# Side-chain replacements in an antibody Fv against a DNA topoisomerase domain protein

The target is a DNA topoisomerase domain protein from Bacilli: MNLNNREETITLLKELNEKGYQYVVRDEDMPYLCCFSLKPKKYLDINGWGYIDPDAPKAMMAYAIKNTDITEISWSNRSATSITDFLVGA

The starting Fv, numbered sequentially along each chain, is: VH: EVKLVESGGDLVKPGGSLKLSCAASGFTFSLLGMSWVRQTPDKRLEWVATINHDGSEKYYPDSVKGRFTISRDNAKNTLYLQMSSLKSEDTAMYYCARFLNPPMSEMEYWGQGTTVTVSS VL: DIELTQSPSSLTVTAGEKVTMSCKSSQSLFNSGNNADLLTWYQQKPGQPPKLLIYWADARNSGVPDRFTGSGSGRDFTLTISSVQAEDLAVYYCQNPNLSQSTFGAGTKLELK

In silico complex, binder last:
């Protein structure tokens, strides 16, 4: 069974985008994507992405999707990927 | 490097109170949720308390609800567990633990623990 | 509340042997939104705190050797050590991680002859 199917993940990203998630990222070496409602930044001390202000009113709880086959979303990216832009290119 | 150091464990009588501390370093403390987990003399692990990044959400199992309070001071990078109405079954090694990055709640880093003994 | 049942309670094996241990959940741990089974394995060596070994049923934490494999889905999970080493002497715990209702199995103690 392939639990990291690209098509299943794109479906989940569409659902999350409709709920208000706008950005998707991958922490260093993780088998999951993380979704944010506001643009996150990299924190080198945790090797991961996080909100600039986690207490901002529009900062929704981050959401994770198990996925290893969407490799263009990776820790090497300098900034977070827009979910809307990613879905257009898909 | 991530470090978590618990302190404040002691011998106390039943009905007594104790406050544990966990000093954190090596990461941006205010980004991450934390938990206390205890290990009883029979080596079972029992979750004790969870607190989110800013302390606005706190969770407890029924076994300690109303007796224990988890708190944090993000300016001091310190996690706390205030224990009251202590019982003999609260005797355990108490660990603080930091979660994997949000939104994960698996406990990646653990301190060395501090021992609480509740006996007459 | 979700209950986790680990078996066997203890194992004694010779170094180099394959070891398999079980964690069974009273309810399915699959989360369709995460597309993952939310089951964690910890290793605790004598005199040390627990160490995160595997999360989401089969994802190795950083630094965990390839001989450790998590598998299973739904309610039935397995930790396999393909060739046991002397340093693998430990108790292995499974956990259902949850912000508000975290539970642990009773553990499987691994001993070497």
């Amino acid at each position: 069974m392939n639990l990291n199917n690209r098509e299943e993940t794109i479906t989940l990203l569409k659902e999350l985008n409709e709920k208000g998630y706008q950005y998707v990222v991958r922490d260093e070496d993780m088998p999951y994507l993380c979704c944010f409602s506001l643009k996150p930044k990299k924190y080198l001390d945790i090797n991961g992405w996080g909100y600039i202000d986690p207490d901002a009113p529009k900062a929704m709880m981050a959401y994770a999707i198990k996925n290893t086959d969407i490799t263009e979303i990776s820790w090497s990216n300098r900034s977070a990927t827009s979910i809307t832009d990613f879905l257009v290119g898909a | 490097e991530v470090k978590l150091v618990e302190s404040g464990g002691d011998l106390v009588k039943p009905g007594g109170s104790l406050k544990l501390s966990c000093a954190a370093s090596g990461f941006t403390f205010s980004l991450l949720g934390m938990s206390w987990v205890r290990q009883t003399p029979d080596k079972r692990l029992e979750w004790v308390a969870t607190i989110n990044h800013d302390g606005s959400e706190k969770y407890y199992p029924d076994s300690v609800k109303g007796r224990f309070t988890i708190s944090r001071d993000n300016a001091k990078n310190t996690l706390y567990l205030q224990m009251s109405s202590l019982k003999s079954e609260d005797t355990a090694m108490y660990y603080c633990a930091r979660f994997l990055n949000p939104p994960m709640s698996e406990m990646e880093y653990w301190g060395q623990g501090t021992t609480v003994t509740v006996s007459s | 509340d979700i209950e986790l049942t680990q078996s066997p309670s203890s194992l004694t094996v010779t170094a180099g042997e394959k070891v398999t241990m079980s964690c069974k959940s009273s309810q399915s741990l699959f989360n369709s939104g995460n597309n993952a089974d939310l089951l964690t394995w910890y290793q605790q060596k004598p005199g040390q705190p627990p160490k995160l070994l595997i999360y989401w049923a089969d994802a190795r934490n950083s630094g965990v050797p390839d001989r450790f494999t998590g598998s299973g889905s739904g309610r039935d999970f397995t930790l396999t050590i393909s060739s046991v080493q002397a340093e693998d002497l430990a108790v292995y715990y499974c956990q259902n991680p949850n912000l508000s209702q975290s539970t642990f199995g009773a553990g499987t103690k691994l001993e070497l002859k």

All structures and binding effects described here are computed, not measured.

Trial 1. Heavy-chain T28E + N101R is combined with light-chain A36T. Originally, T28 hydrogen-bonds to target D45, N101 to target D27 and the I46 backbone, and A36 rests against target K66. Predicted affinity falls sharply. No reliable pose emerges, so the loss cannot be traced to any one replacement.

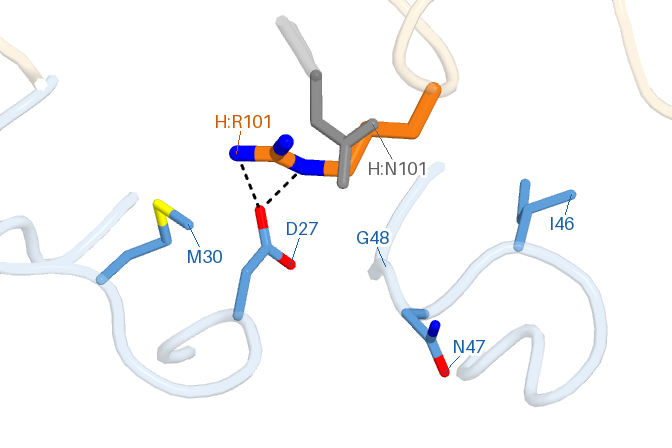
Heavy-chain N101R near target D27, M30 and I46, with the old side chain gray, the new one orange and target residues blue. Each close-up shows one of several predicted models, with close polar atoms joined by dashes; the text counts only contacts that most of the models share.

Trial 2. Heavy-chain L31F + N101E is paired with light-chain D37E. L31 lies against target Y43, N101 bonds to target D27 and I46, and D37 has no lasting contact. The result is a steep fall in predicted affinity, with no dependable model of the complex. Glutamate might be repelled by target D27, but its effect is not isolated.

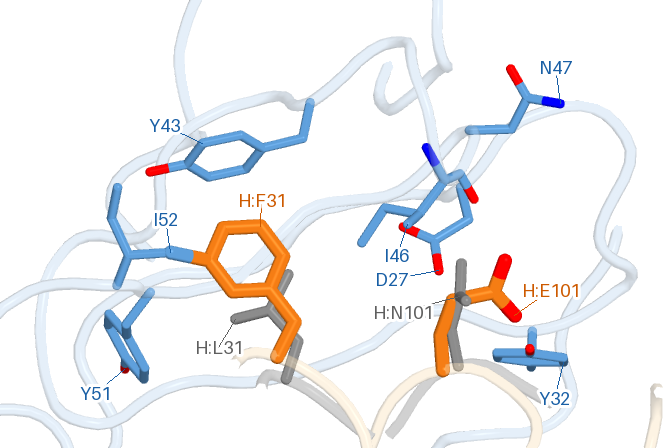
Heavy-chain L31F + N101E near target D27, Y43 and I46.

Trial 3. Light-chain N34L replaces a CDR-L1 asparagine that hydrogen-bonds to the backbone of target A64 and pairs backbone to backbone with target K66. Predicted affinity falls a long way. Leucine only grazes target Y63 and A64, the hydrogen bonds disappear, and light-chain A36 leaves K66. The amide probably secures this loop against the target strand, which a hydrocarbon side chain cannot do.

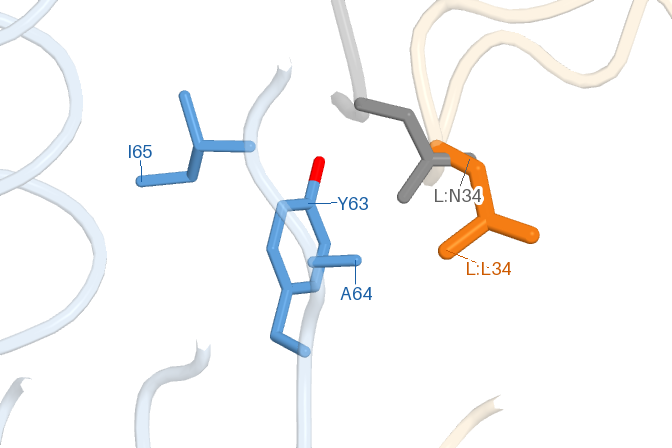
Light-chain N34L beside target Y63, A64 and I65.

Trial 4. Light-chain D58Q alters the CDR-L2 aspartate that forms a salt bridge with target K66. A large fall in predicted affinity follows. Glutamine makes only faint contact with the lysine, suggesting that a neutral polar group is a poor substitute for the negative charge.

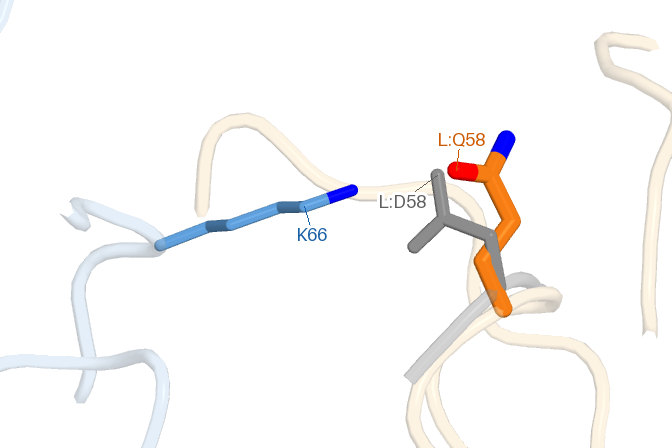
Light-chain D58Q and target K66.

Trial 5. Heavy-chain R98S accompanies light-chain G33R + L99W. R98 brushes target I46, G33 skims target L12 and Y63 through I65, and L99 packs against target M61. Predicted affinity falls steeply. The binding pose is too uncertain to show which replacement is responsible.

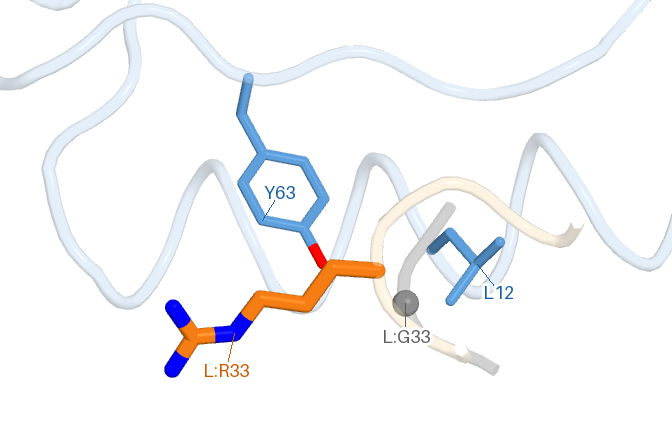
Light-chain G33R near target L12 and Y63, with the variant superimposed on the earlier design's pose.

Trial 6. Light-chain N34D puts a carboxylate in place of the amide that bonds to the target A64 backbone. Predicted affinity falls, though less than with leucine. Aspartate touches target Y63 and keeps the backbone pairing with K66, but loses the bond to A64. It has the shape of asparagine, yet probably lacks the hydrogen-bond donor this site needs.

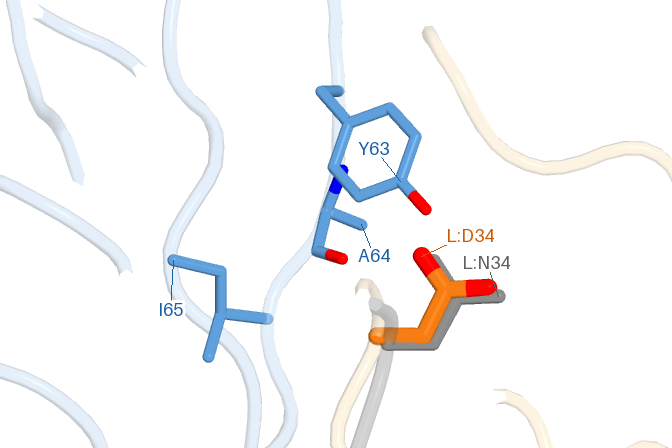
Light-chain N34D beside target Y63, A64 and I65.

Trial 7. Heavy-chain F27W is added to light-chain N34D + N35Y. F27 lightly touches target D45 and I46, N34 bonds to target A64 and K66, and N35 grazes target E8, L12 and K66. Here predicted affinity falls heavily. W27 packs against target I46, but D34 loses even the backbone pairing and Y35 finds no stable partner. Since N34D alone costs less, one or both aromatic replacements likely add to the damage.

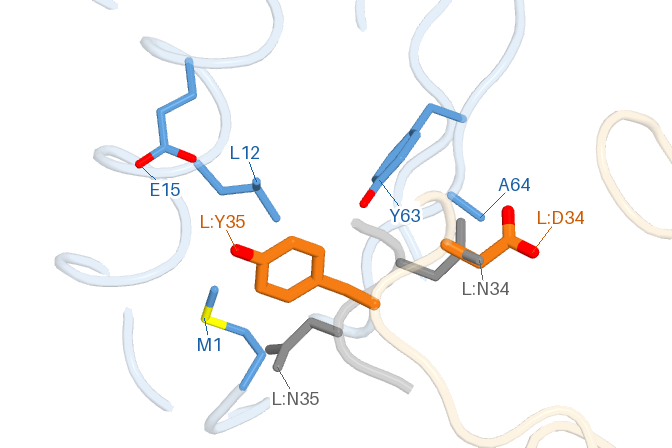
Light-chain N34D + N35Y near target L12, E15, Y63 and A64, with the old binder superimposed on the new pose.

Trial 8. Light-chain N34V tries a small, branched side chain in place of the amide bonded to target A64. Predicted affinity falls sharply. Valine rests on target Y63 and preserves the backbone pairing with K66, but the A64 bond is absent. Backbone pairing alone is apparently insufficient.

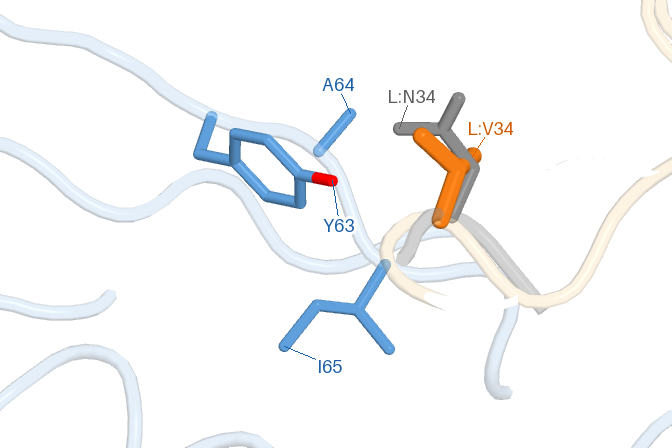
Light-chain N34V beside target Y63, A64 and I65.

Trial 9. Heavy-chain P103F replaces a CDR-H3 proline lying against target A62, Y63 and A64. Predicted affinity is essentially unchanged, and the starting design remains the running best. Phenylalanine reaches further, to target Y32, C34 and F36, while heavy-chain N101 loses its hold on target D27 and I46. The extra packing and the lost hydrogen bonds may cancel.

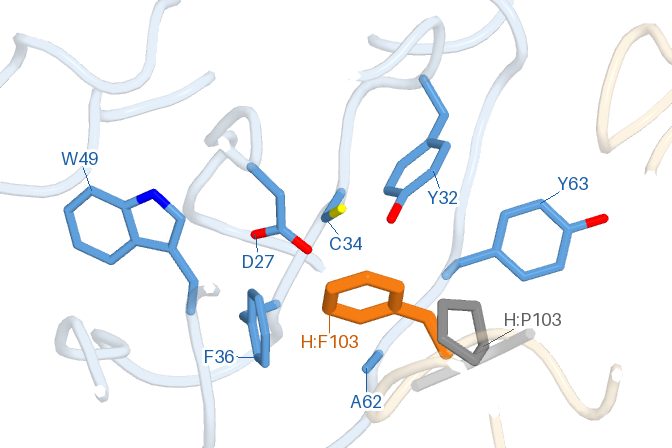
Heavy-chain P103F among target D27, Y32, C34, F36, A62 and Y63.

Trial 10. Heavy-chain D54N changes a CDR-H2 aspartate that sits close to the like charge of target D55. Predicted affinity rises, and this variant becomes the running best. Asparagine packs against D55 and hydrogen-bonds to it. The likely benefit is that repulsion gives way to attraction with almost no change in size.

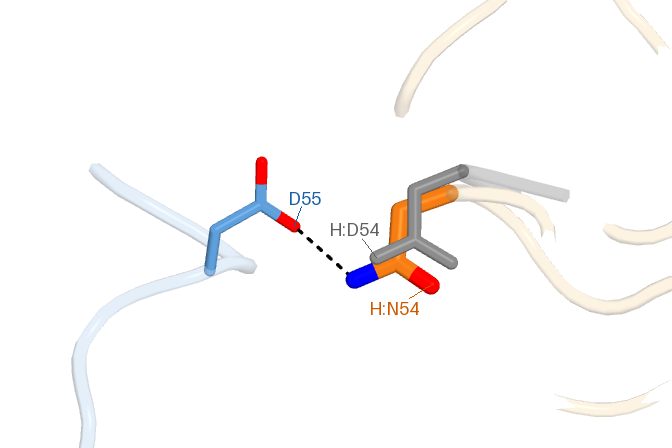
Heavy-chain D54N and target D55.

Trial 11. Heavy-chain H53F + P103A + M104V is built on D54N. H53 hydrogen-bonds to target D55 and the P54 backbone, P103 lies against target A62 through A64, and M104 touches target Y32. A rise in predicted affinity makes this the running best, with all three replacements carried forward. F53 packs against target Y51, P54, A59, M60 and M61, A103 adds target C34, and V104 stays on Y32. Heavy-chain N54 loses contact with target D55, and N101 loses its bond to target I46. Broader hydrophobic packing plausibly outweighs these losses, although no single replacement can be credited.

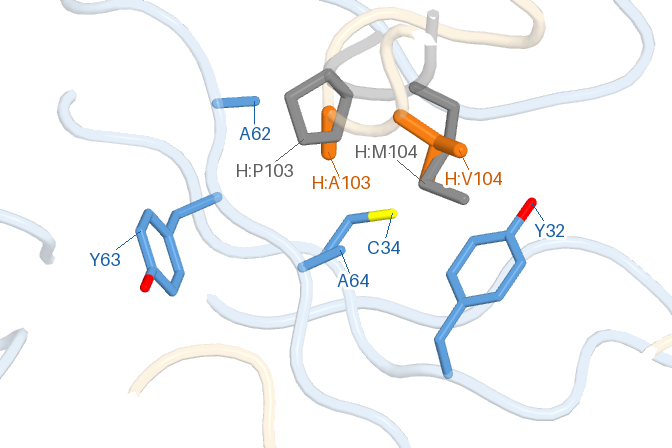
Heavy-chain P103A + M104V against target Y32, C34, A62, Y63 and A64.

Trial 12. Heavy-chain L32F + R98Y + A103F introduces three aromatic rings. L32 and R98 only graze target I46, while A103 sits against target C34 and A62 through A64. Predicted affinity falls far below that of the running best. F32 packs against I46, Y98 has no steady partner, and F103 now touches target M61 and Y63. Heavy-chain N101 also loses a hydrogen bond to target Y32. Phenylalanine at 103 is tolerated in trial 9, so the combination or its changed surroundings may be what disturbs CDR-H3.

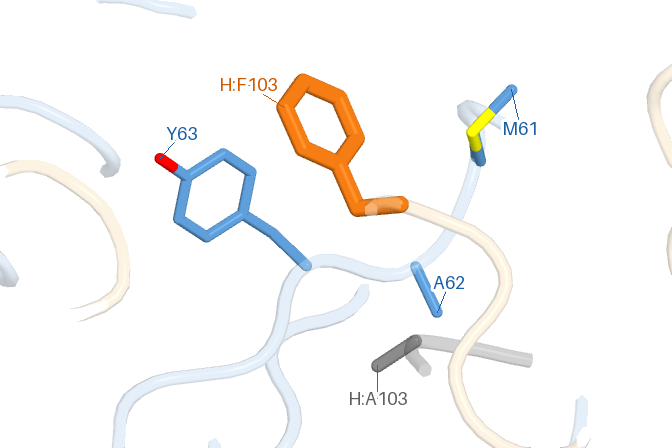
Heavy-chain A103F near target M61, A62 and Y63, with the old binder superimposed on the new pose.

Trial 13. Heavy-chain L31W + F53L joins light-chain G33M. L31 contacts target Y43, I46, G50, Y51 and P54, F53 spans target Y51, P54 and A59 through M61, and G33 skims target L12 and Y63 through I65. The fall in predicted affinity is large. W31 gains a hydrogen bond to the target Y51 backbone, and M33 reaches target L12, E15 and L16. However, L53 retains only Y51 and P54, and heavy-chain T28 loses its backbone bond to target D45. These losses may outweigh the new contacts.

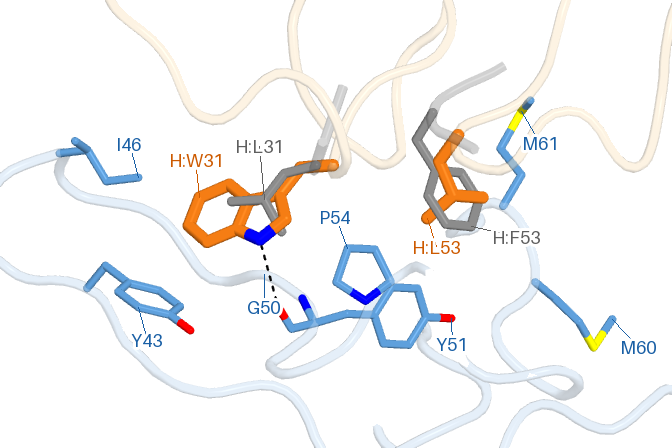
Heavy-chain L31W + F53L among target Y43, I46, Y51, P54, M60 and M61.

Trial 14. Heavy-chain F99D is combined with light-chain S32T + L99F. Heavy-chain F99 and light-chain L99 both pack against target M61, while S32 brushes target L12. Predicted affinity falls. T32 behaves much like serine, but neither new residue at position 99 holds a steady contact. Uncovering the hydrophobic methionine is a plausible cause.

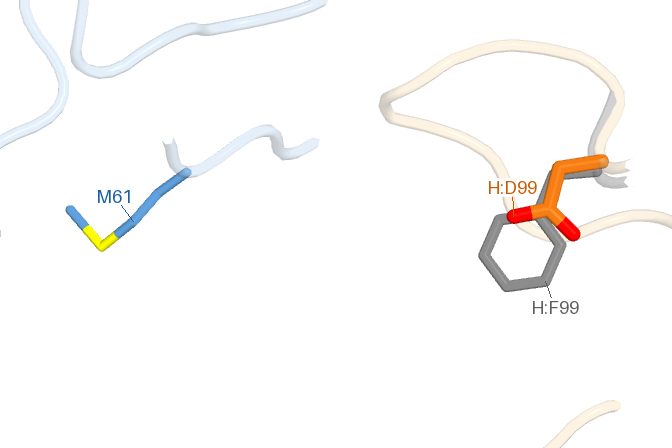
Heavy-chain F99D and target M61.

Trial 15. Light-chain N34W replaces the asparagine that, in the running best, touches target Y63 and bonds to A64 and K66. Predicted affinity falls markedly. Tryptophan packs against Y63 and A64 and keeps the backbone pairing with K66. Like leucine, aspartate and valine, it loses the A64 hydrogen bond, and added surface does not seem to compensate.

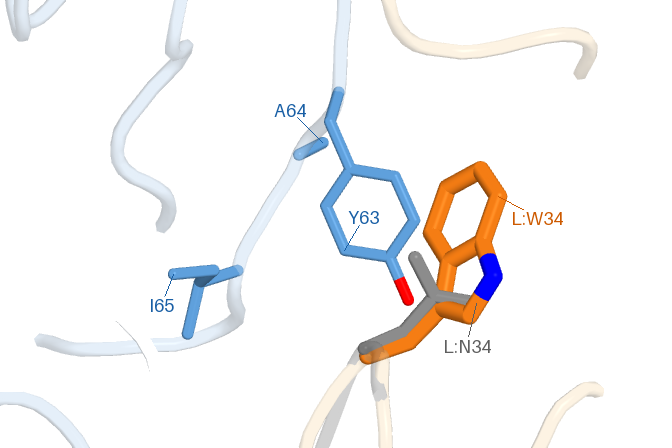
Light-chain N34W beside target Y63, A64 and I65.

Trial 16. Heavy-chain T28Y + A103I is tested with light-chain G33I. T28 bonds to target D45 through both side chain and backbone, A103 meets target C34 and A62 through A64, and G33 lightly touches the region around target Y63. Predicted affinity falls sharply. Y28 gains target Y43 but loses the side-chain bond to D45, I103 adds target F36, and I33 rests on Y63. Meanwhile, heavy-chain L31 leaves target Y51 and F53 leaves target M61. The larger side chains may shift the fit, but their separate effects are unknown.

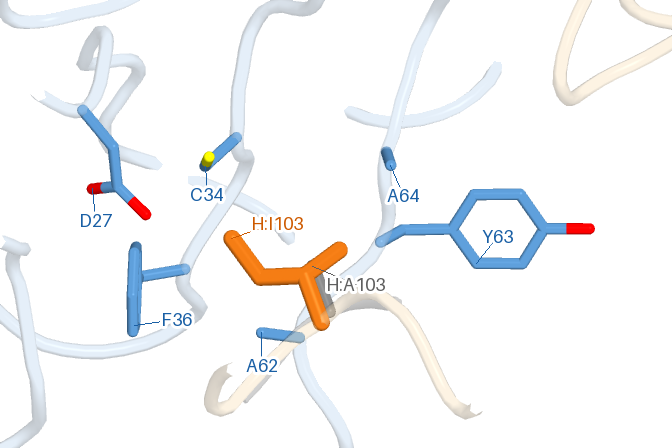
Heavy-chain A103I among target C34, F36, A62, Y63 and A64.

The best design overall comes from trial 11 and carries heavy-chain H53F + D54N + P103A + M104V. Its modelled interface is confident, and its predicted affinity is far above that of the start.

Its sequence is: VH: EVKLVESGGDLVKPGGSLKLSCAASGFTFSLLGMSWVRQTPDKRLEWVATINFNGSEKYYPDSVKGRFTISRDNAKNTLYLQMSSLKSEDTAMYYCARFLNPAVSEMEYWGQGTTVTVSS VL: DIELTQSPSSLTVTAGEKVTMSCKSSQSLFNSGNNADLLTWYQQKPGQPPKLLIYWADARNSGVPDRFTGSGSGRDFTLTISSVQAEDLAVYYCQNPNLSQSTFGAGTKLELK

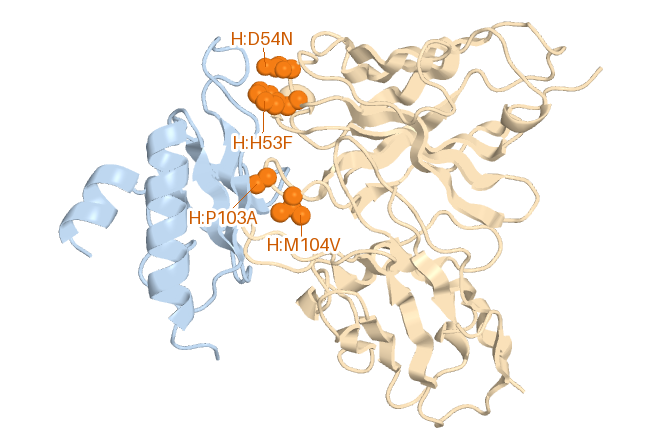
The final complex, with the target pale blue, the binder pale orange and side chains that differ from the start as orange spheres.

The predictions favor precise polar partners along target A64 through K66: asparagine at light-chain 34 and a negatively charged aspartate at light-chain 58, with light-chain W56 packed alongside. Near target D55, they favor a neutral amide at heavy-chain 54. The best design also keeps heavy-chain T28 bonded to target D45 and N101 to target D27 and Y32, although neither position is tested alone.

Elsewhere, the models favor hydrophobic packing, with the evidence coming from combined replacements. Heavy-chain L31 and F53 cover the surface around target Y51 and P54, while F53, heavy-chain F99 and light-chain L99 meet target M61. The compact heavy-chain A103 and V104 fit against target C34 and Y32, respectively. The changes to avoid are replacing light-chain N34, neutralizing light-chain D58, placing an acid beside target D55, and adding bulk at the expense of existing hydrogen bonds.